Side-chain changes in an antibody Fv against Photobacterium aminopeptidase N

The target was aminopeptidase N from Photobacterium, possibly a single domain of it: MTGIPLYGCRHMDHAARLLEIDGPDFDYDNFAVVAETLLQQLGMTVVEKEANADLHVWLVDFEGCRMLLKGEHYSGQMWLEGLDSEAEETMRFLAGLLGKG

The starting binder was this antibody Fv: VH: QVQLVQSGAEVKKPGASVKVSCKASGYTLIISSINWVRQATGQGLEWMGWILMIEGRTGYAQKFQGRVTMTRNTSISTAYMELSSLRSEDTAVYYCARGSEEGGSSFFAYWGQGTTVTVSS VL: QSVLTQPPSVSAAPGQKVTISCSGSSSNIGRFGVSWYQQLPGTAPKLLIYDNNKRPSGIPDRFSGSKSGTSATLGITGLQTGDEADYYCGTWDKSLGSGAVFGGGTKLTVL

Co-folded model of the target and the binder:
Amino acid sequence: MTGIPLYGCRHMDHAARLLEIDGPDFDYDNFAVVAETLLQQLGMTVVEKEANADLHVWLVDFEGCRMLLKGEHYSGQMWLEGLDSEAEETMRFLAGLLGKG
Amino acid sequence: QVQLVQSGAEVKKPGASVKVSCKASGYTLIISSINWVRQATGQGLEWMGWILMIEGRTGYAQKFQGRVTMTRNTSISTAYMELSSLRSEDTAVYYCARGSEEGGSSFFAYWGQGTTVTVSS
Amino acid sequence: QSVLTQPPSVSAAPGQKVTISCSGSSSNIGRFGVSWYQQLPGTAPKLLIYDNNKRPSGIPDRFSGSKSGTSATLGITGLQTGDEADYYCGTWDKSLGSGAVFGGGTKLTVL
């Protein structure tokens, strides 16, 4: 377990609208705690949650801009996906918030 | 209230395909996974796969890989399940189902009424 | 065959208590929350229990669930004739392509 809930931008793929996030380790059971802490830090809210055995998919909102927060508990990977090109500027802003460490 | 309303019963010959629809209403949620579960007469429940409505991403049970296609039309809040190369053992009631907005473990809080598909040889 | 094992039938008199077991493995019940469904004759399944022991709104507290290791149990107290139905456990299973699995079902007869 990490012990300090720090989040950062691991990689931003502008063309794919993917913002990969470094953060605390998570499993199926504690993804929600890790994700909610991240969203609180980013000023984002949860609109809808879905999950299956390997993947959590949350519809999240930043000031009217909807995105998907995804977490693969097996790999430990967590990322935001933009739904369309309108998300690109917002995602760049969010990457800056995370990277401002 | 959330409702899932499915298309009517179908009778098919072996080798044909069937496409069942599932229309969601009574809620404002933008995303949901629609799961498809079937049940042969006197048998248990069998999960077939899911589709994430907002992006169309699917996951299929291995048994149906290659024969099942799940699609959606978000403008009318409708999911579809198409099963091809039908056999007599595909005779079953086909249900659509979704989880609740609460999230959590796998569970299906809302179910359609079921669509009976009969494959007669 | 079902990945999750349930007894094929159970019976008890009105007013009595019954339990229904669901046995799985570390790739399913041991990793994920368990749900339970009631299926009355001729109807779609109805969710009774999710996340092992939680009841959705509208489900009376005489229905209960628990999980220990790789097994889960549905408990029904104060049996009524209207409880006569098929009952299924369900969960995710990591080993079967990360899909949902169900038990084979248990027919409850209220005598």

Binder residues carry H: for the heavy chain or L: for the light chain, and residues without a prefix belong to the target. Numbering runs sequentially along each chain, not by an antibody scheme.

The site lay mainly on beta strands. The stretch from Val47 to Asn52 offered backbone hydrogen-bonding groups and the acidic Glu48 and Glu50, then led into a loop at Ala53 and Asp54. Nearby were a hydrophobic surface (Leu55, Val57, Leu59, Leu68 and Leu83) and a charged cluster (Lys70, Glu72 and Glu81). At the start, CDR-H1 lay against Glu48 and Glu50, CDR-H2 reached the hydrophobic surface and Lys70, and the light chain met the Ala53 loop.

All structures and outcomes here were computed, and none was measured in a laboratory. Each design was made from, and compared with, the best one so far, called the template.

Design 1. Changing H:Ser100 to Trp in CDR-H3 was predicted to leave the stability of the complex about the same. The serine had only grazed Lys49, and the much larger tryptophan found no lasting partner on the target. A backbone hydrogen bond from H:Ser32 to Glu48 disappeared at no evident cost. Added bulk seemed to offer little where it did not reach the target, and the starting Fv remained the template.

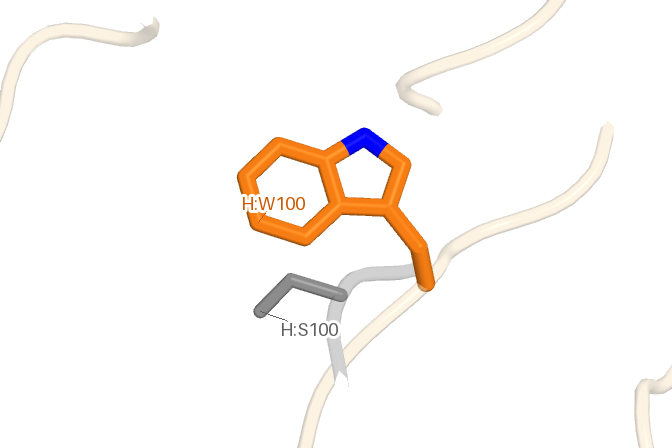
H:Ser100 to Trp, with the old side chain gray and the new one orange; target residues, blue in close-ups, were too distant to be drawn here. The close-ups each come from a single predicted structure, whose polar contacts are dashed; only those that persist from model to model count as bonds in the text.

Design 2. L:Trp92 to Gln, in CDR-L3, was predicted to destabilize the complex. The indole ring had rested against Asn52 and Ala53. With glutamine the binder could not be placed reliably, so there were no new contacts to inspect. A flexible, polar side chain was probably a poor substitute for a nonpolar surface beside the methyl group of Ala53. The change was dropped.

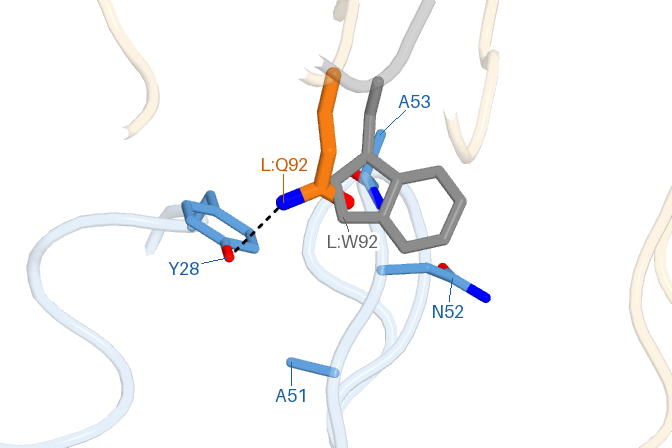
L:Trp92 to Gln, with target residues Tyr28, Ala51, Asn52 and Ala53.

Design 3. With H:Ser32 to Tyr in CDR-H1, predicted stability was essentially unchanged. The serine's backbone hydrogen bond to Glu48 gave way to a glancing contact between the tyrosine and Glu50. Elsewhere, H:Arg57 gained contact with Leu55 and a salt bridge to Glu72, while H:Ile54 left Leu68 and L:Lys94 left Tyr74. These gains and losses may have cancelled, and the template stayed as it was.

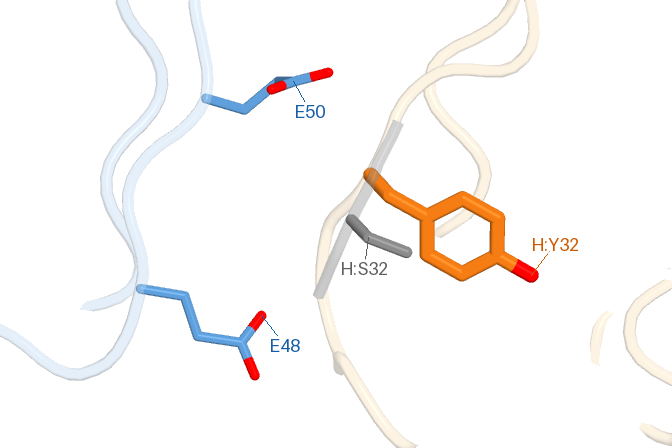
H:Ser32 to Tyr, beside target residues Glu48 and Glu50.

Design 4. The change of H:Glu55 to Gly in CDR-H2 was predicted to be destabilizing. The glutamate had lain against Leu68 and formed a salt bridge with Lys70, although it also sat near the like-charged Glu81. The glycine variant had no dependable modelled position. Losing the side chain's contacts, and perhaps loosening the loop, apparently outweighed any relief from repulsion. The glutamate was retained.

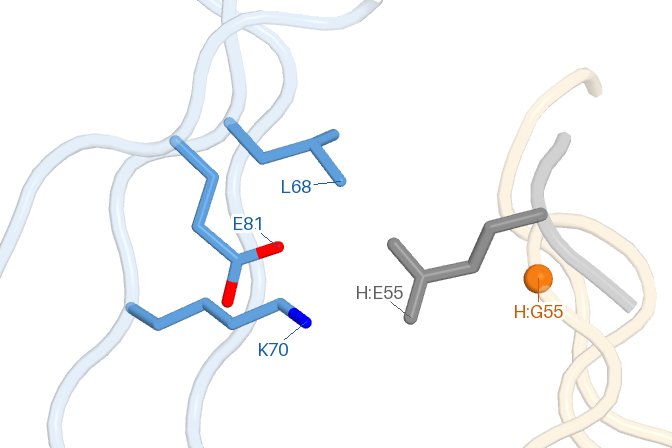
H:Glu55 to Gly, with target residues Leu68, Lys70 and Glu81.

Design 5. H:Ser32 to Arg, H:Ser33 to Tyr and L:Trp92 to Val were together predicted to stabilize the complex. Where H:Ser32 had offered just a backbone hydrogen bond, arginine lay along Glu48, formed salt bridges with Glu48 and Glu50, and hydrogen-bonded to the Lys49 backbone, a natural match for this acidic strand. H:Ser33 had engaged only Glu50, whereas tyrosine covered Glu50, Ala51 and Asn52, with a backbone hydrogen bond to Glu50 and a hydrogen bond to Asn52. L:Val92 gave up Asn52 but preserved the nonpolar contact with Ala53. In exchange, H:Ile30 and H:Ile31 lost their backbone bonds to Glu48, and H:Ile30 left Leu59. This comparison could not divide the credit, and all three changes entered the template.

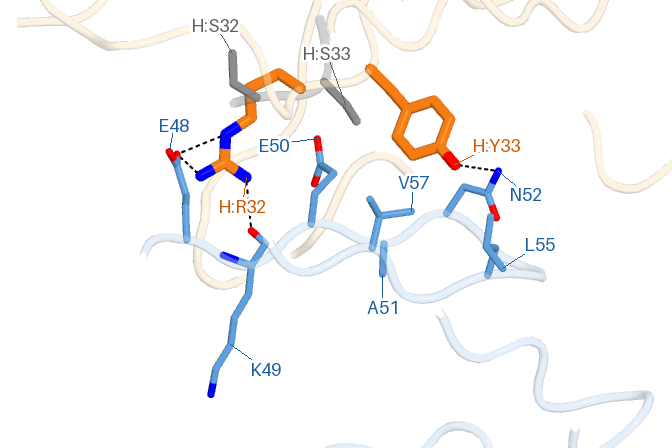
H:Ser33 to Tyr and H:Ser32 to Arg, with target residues Glu48 through Asn52, Leu55 and Val57.

Design 6. H:Gly104 to Asp, in CDR-H3, was predicted to stabilize the complex. Glycine had only skimmed Glu50 and Ala51, while aspartate settled against Ala51 and Asn52, and H:Ile31 gained contact with Trp58. The new carboxylate formed no salt bridge, so the benefit may have come from closer fit or a less flexible loop. This design became the template.

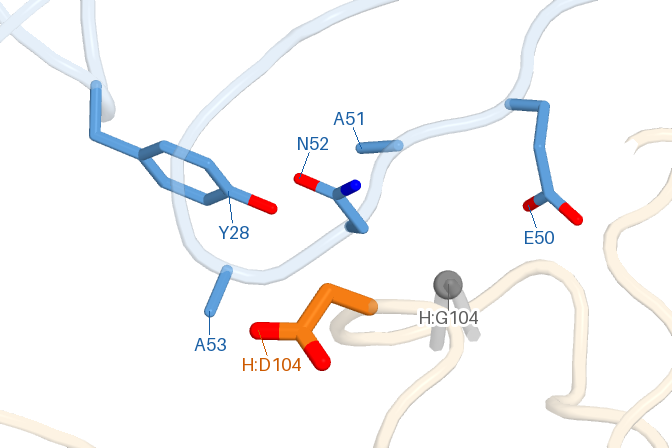
H:Gly104 to Asp, with target residues Tyr28 and Glu50 through Ala53.

Design 7. Combining H:Arg32 to Pro, H:Tyr33 to Ser and L:Lys94 to Tyr was predicted to destabilize the complex severely. No trustworthy arrangement of the partners emerged. The changes removed the arginine that paired with Glu48 and Glu50, the ring that covered Glu50 through Asn52, and a CDR-L3 lysine that in this template paired with Asp54. Proline also restricts the backbone and lacks an amide hydrogen. Any of these could have contributed, and none of the changes was kept.

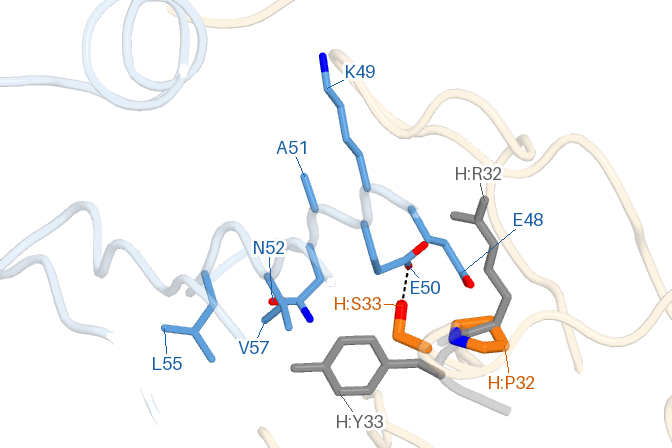
H:Tyr33 to Ser and H:Arg32 to Pro, with target residues Glu48 through Asn52, Leu55 and Val57.

Design 8. On its own, H:Tyr33 to Ser was predicted to destabilize the complex greatly, and again the binder could not be positioned with confidence. Serine was presumably too short to reproduce the tyrosine's coverage of Glu50, Ala51 and Asn52. The starting Fv had formed a modelled interface with serine here, so the need for tyrosine may have depended on other positions, such as the smaller side chain now at L:92. The template kept H:Tyr33.

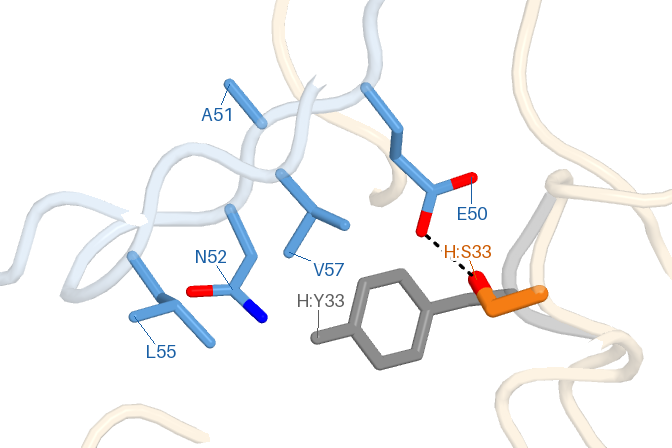
H:Tyr33 to Ser, with target residues Glu50, Ala51, Asn52, Leu55 and Val57.

Design 9. For H:Arg57 to Trp in CDR-H2, the prediction was a less stable complex. Tryptophan removed a positive charge from beside Lys70 and leaned on Leu55, and L:Lys94 gained contact with Tyr74. Against this, H:Asp104 lost contact with Asn52. The exchange looked reasonable, so the contacts did not readily explain the outcome. Arginine stayed.

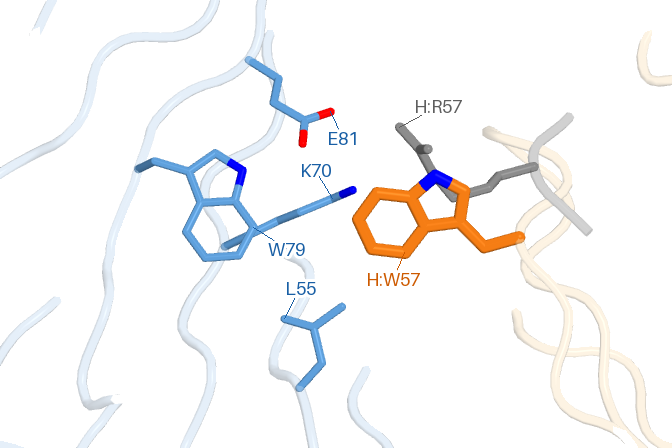
H:Arg57 to Trp, with target residues Leu55, Lys70, Trp79 and Glu81.

Design 10. Changing H:Ser105 to Tyr in CDR-H3 was predicted to destabilize the complex strongly. Serine had been hydrogen-bonded to the main chain of Ala51, including a backbone-to-backbone link. Tyrosine touched Tyr28, Ala51, Asn52 and Ala53 but lost that bonding, and neighbouring H:Asp104 came away from Ala51 and Asn52. The ring probably kept the loop from sitting closely on the strand, which broader contact could not offset. The change was discarded.

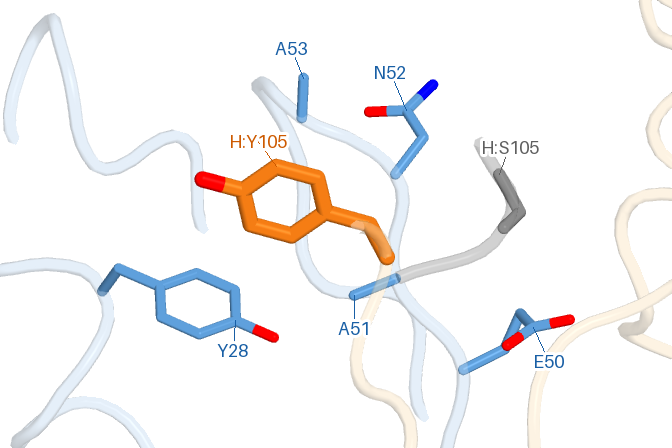
H:Ser105 to Tyr, with target residues Tyr28 and Glu50 through Ala53.

Design 11. H:Arg32 to Phe, H:Ile54 to Tyr and H:Asp104 to Tyr were jointly predicted to destabilize the complex. Phenylalanine could not replace the arginine's salt bridges and merely brushed Glu50. H:Tyr54 met Leu59, Leu68 and Leu83, just as isoleucine had. H:Tyr104 kept Ala51 but traded Asn52 for contact and a hydrogen bond with Tyr28. H:Leu29, H:Ile30 and H:Ile31 gained interactions with Glu48, while H:Tyr33 lost its contact with Ala51 and its hydrogen bonds to Glu50 and Asn52. The missing charge and the disturbed H:Tyr33 were plausible causes, though neither was isolated. The template was unchanged.

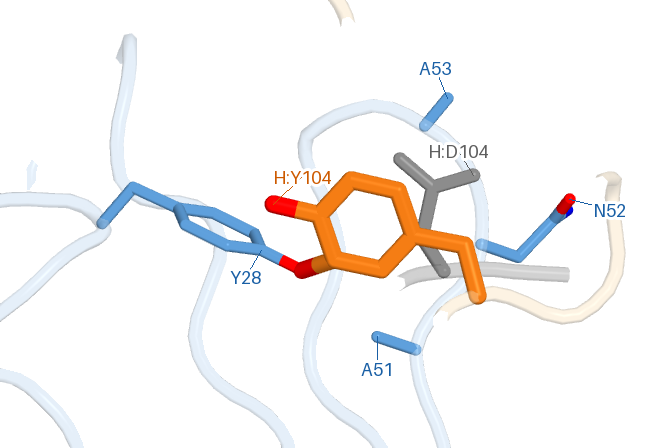
H:Asp104 to Tyr, with target residues Tyr28, Ala51, Asn52 and Ala53.

Design 12. H:Ser105 to Arg was predicted to destabilize the complex. Arginine reached Tyr28, adding a backbone hydrogen bond there, and formed a salt bridge with Asp29, while L:Phe32 gained contact with Asp54. However, the serine's bonds to Ala51 vanished, H:Asp104 again left Ala51 and Asn52, and H:Tyr33 lost its hydrogen bond to Asn52. Since tyrosine and arginine disrupted the same contacts despite their different chemistry, size was the likely problem. Serine remained in the template.

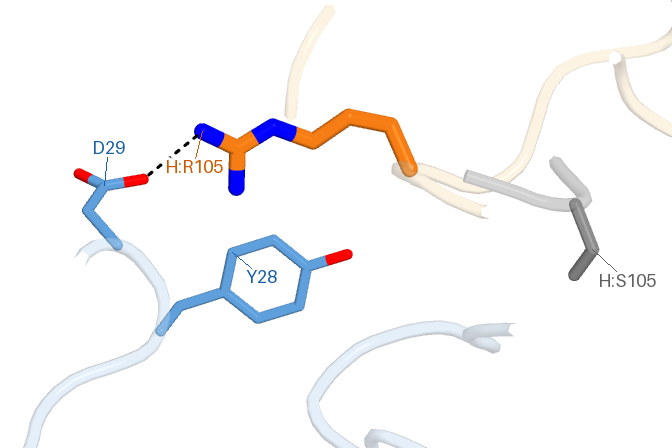
H:Ser105 to Arg, with the old binder laid onto the new pose, near target residues Tyr28 and Asp29.

Design 13. With H:Leu29 to Tyr, H:Arg32 to Ser and H:Tyr33 to Ser, all in CDR-H1, a large destabilization was predicted. The variant had no reliable placement on the target. H:Leu29 had made no lasting contact in the template, whereas the other two residues had engaged the strand from Glu48 to Asn52. Losing H:Tyr33 alone had been enough for a large setback, so little could be inferred about tyrosine at H:29. None of the changes was carried forward.

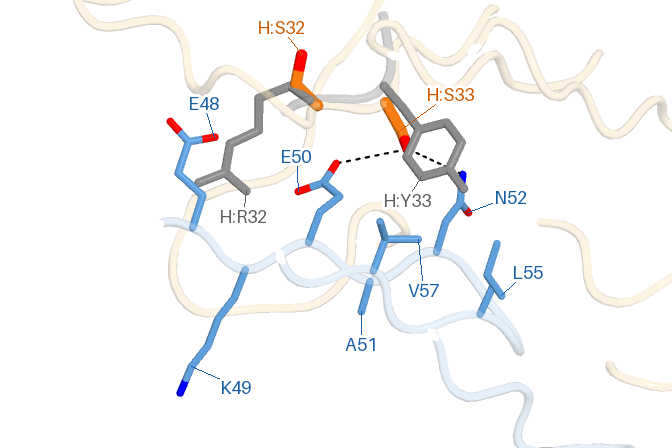
H:Tyr33 to Ser and H:Arg32 to Ser, with target residues Glu48 through Asn52, Leu55 and Val57.

Design 14. Changing H:Leu29 to Lys in CDR-H1 was predicted to stabilize the complex. Where leucine had lacked a steady partner, lysine lay along Glu48, hydrogen-bonded to the Lys49 backbone and formed a salt bridge with Glu50. H:Ile30 and H:Ile31 regained their backbone bonds to Glu48, and H:Asp104 bonded to the Ala53 backbone. Meanwhile H:Arg32 gave up its links to Lys49 and Glu50, and H:Tyr33 lost its backbone bond to Glu50. Lysine seemed to take over much of the arginine's role while letting the loop pair more closely with the strand. This design became the template.

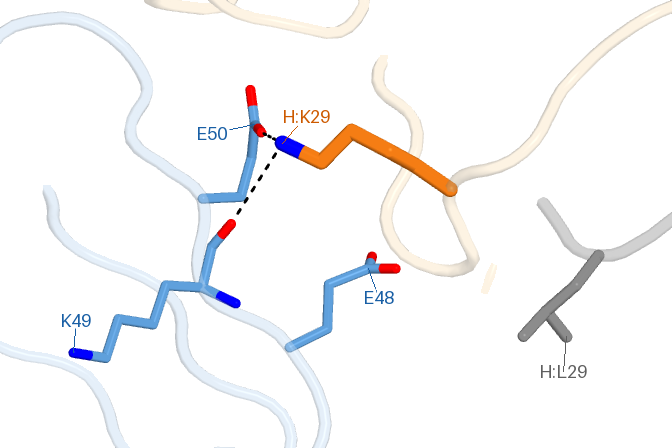
H:Leu29 to Lys, with the old binder laid onto the new pose, beside target residues Glu48, Lys49 and Glu50.

Design 15. Together, H:Ile30 to Lys, H:Tyr33 to Ser and L:Phe32 to Leu were predicted to destabilize the complex severely. H:Lys30 kept the backbone bond to Glu48 but lost the isoleucine's packing against Glu48 and Leu59, and brought a positive charge near Arg66. H:Ser33 hydrogen-bonded to Glu50 and Asn52 in place of the ring's contact with Asn52. In CDR-L1, phenylalanine had covered Ala53, Asp54 and Tyr74, whereas leucine met Tyr28. The binder shifted, bringing H:Trp47 to Ala53 and H:Trp50 to Asn52 and Asp54, while H:Ile31 lost packing with Glu48 and Trp58, and H:Ile54 left Leu83. The new contacts apparently could not repay the lost packing, though the blame could not be apportioned. The changes were dropped.

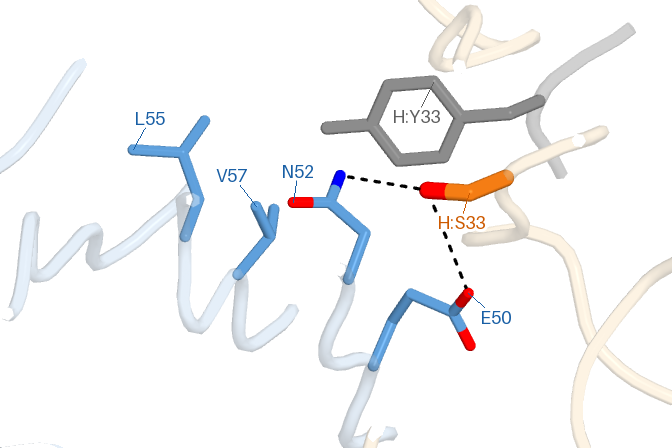
H:Tyr33 to Ser, with target residues Glu50, Asn52, Leu55 and Val57.

The best of the series was design 14: VH: QVQLVQSGAEVKKPGASVKVSCKASGYTKIIRYINWVRQATGQGLEWMGWILMIEGRTGYAQKFQGRVTMTRNTSISTAYMELSSLRSEDTAVYYCARGSEEGDSSFFAYWGQGTTVTVSS VL: QSVLTQPPSVSAAPGQKVTISCSGSSSNIGRFGVSWYQQLPGTAPKLLIYDNNKRPSGIPDRFSGSKSGTSATLGITGLQTGDEADYYCGTVDKSLGSGAVFGGGTKLTVL

It differed from the start by H:Leu29 to Lys, H:Ser32 to Arg, H:Ser33 to Tyr, H:Gly104 to Asp and L:Trp92 to Val. It was predicted to form a far more stable complex than the starting Fv, with a confidently modelled interface.

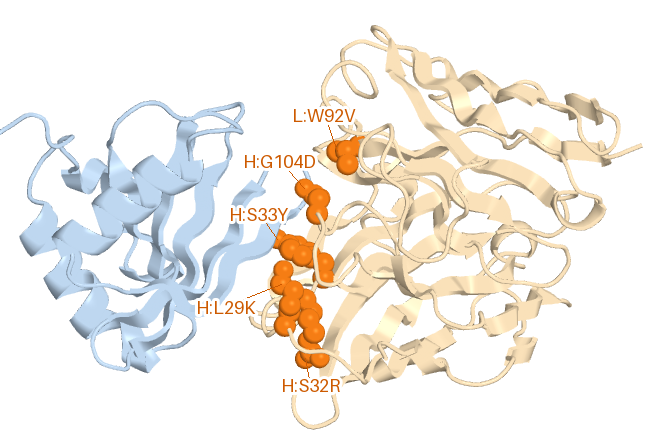
The whole final complex, with the target pale blue, the binder pale orange and the side chains that differ from the start as orange spheres.

Overall, the predictions favored a binder that followed the target closely from Glu48 to Ala53. In CDR-H1, they favored a long, positive side chain near Glu48 and Glu50, supplied first by H:Arg32 and in the best design by H:Lys29. H:Ile30 and H:Ile31 combined backbone bonds to Glu48 with nonpolar contact around Leu59. The clearest single-position preferences were for tyrosine over serine at H:33, against Asn52, and for a small hydrogen-bonding serine at H:105, against the Ala51 backbone. Beside it, aspartate was favored over glycine at H:104.

Around that core, the predictions favored keeping H:Glu55 opposite Lys70 and retaining H:Arg57, which paired with Glu81 in the best design. A nonpolar side chain appeared to suit L:92, beside Ala53. H:Ile54 on the target's leucines, L:Phe32 against Ala53 and Tyr74, and L:Lys94 paired with Asp54 and Glu72 also lined the interface, but were never changed alone. The predictions argued against bulk at H:105, serine in place of H:Tyr33, glycine at H:55, tryptophan at H:57 and glutamine at L:92. Larger side chains were disfavored when their new contacts came at the expense of hydrogen bonds and close fit along the strand.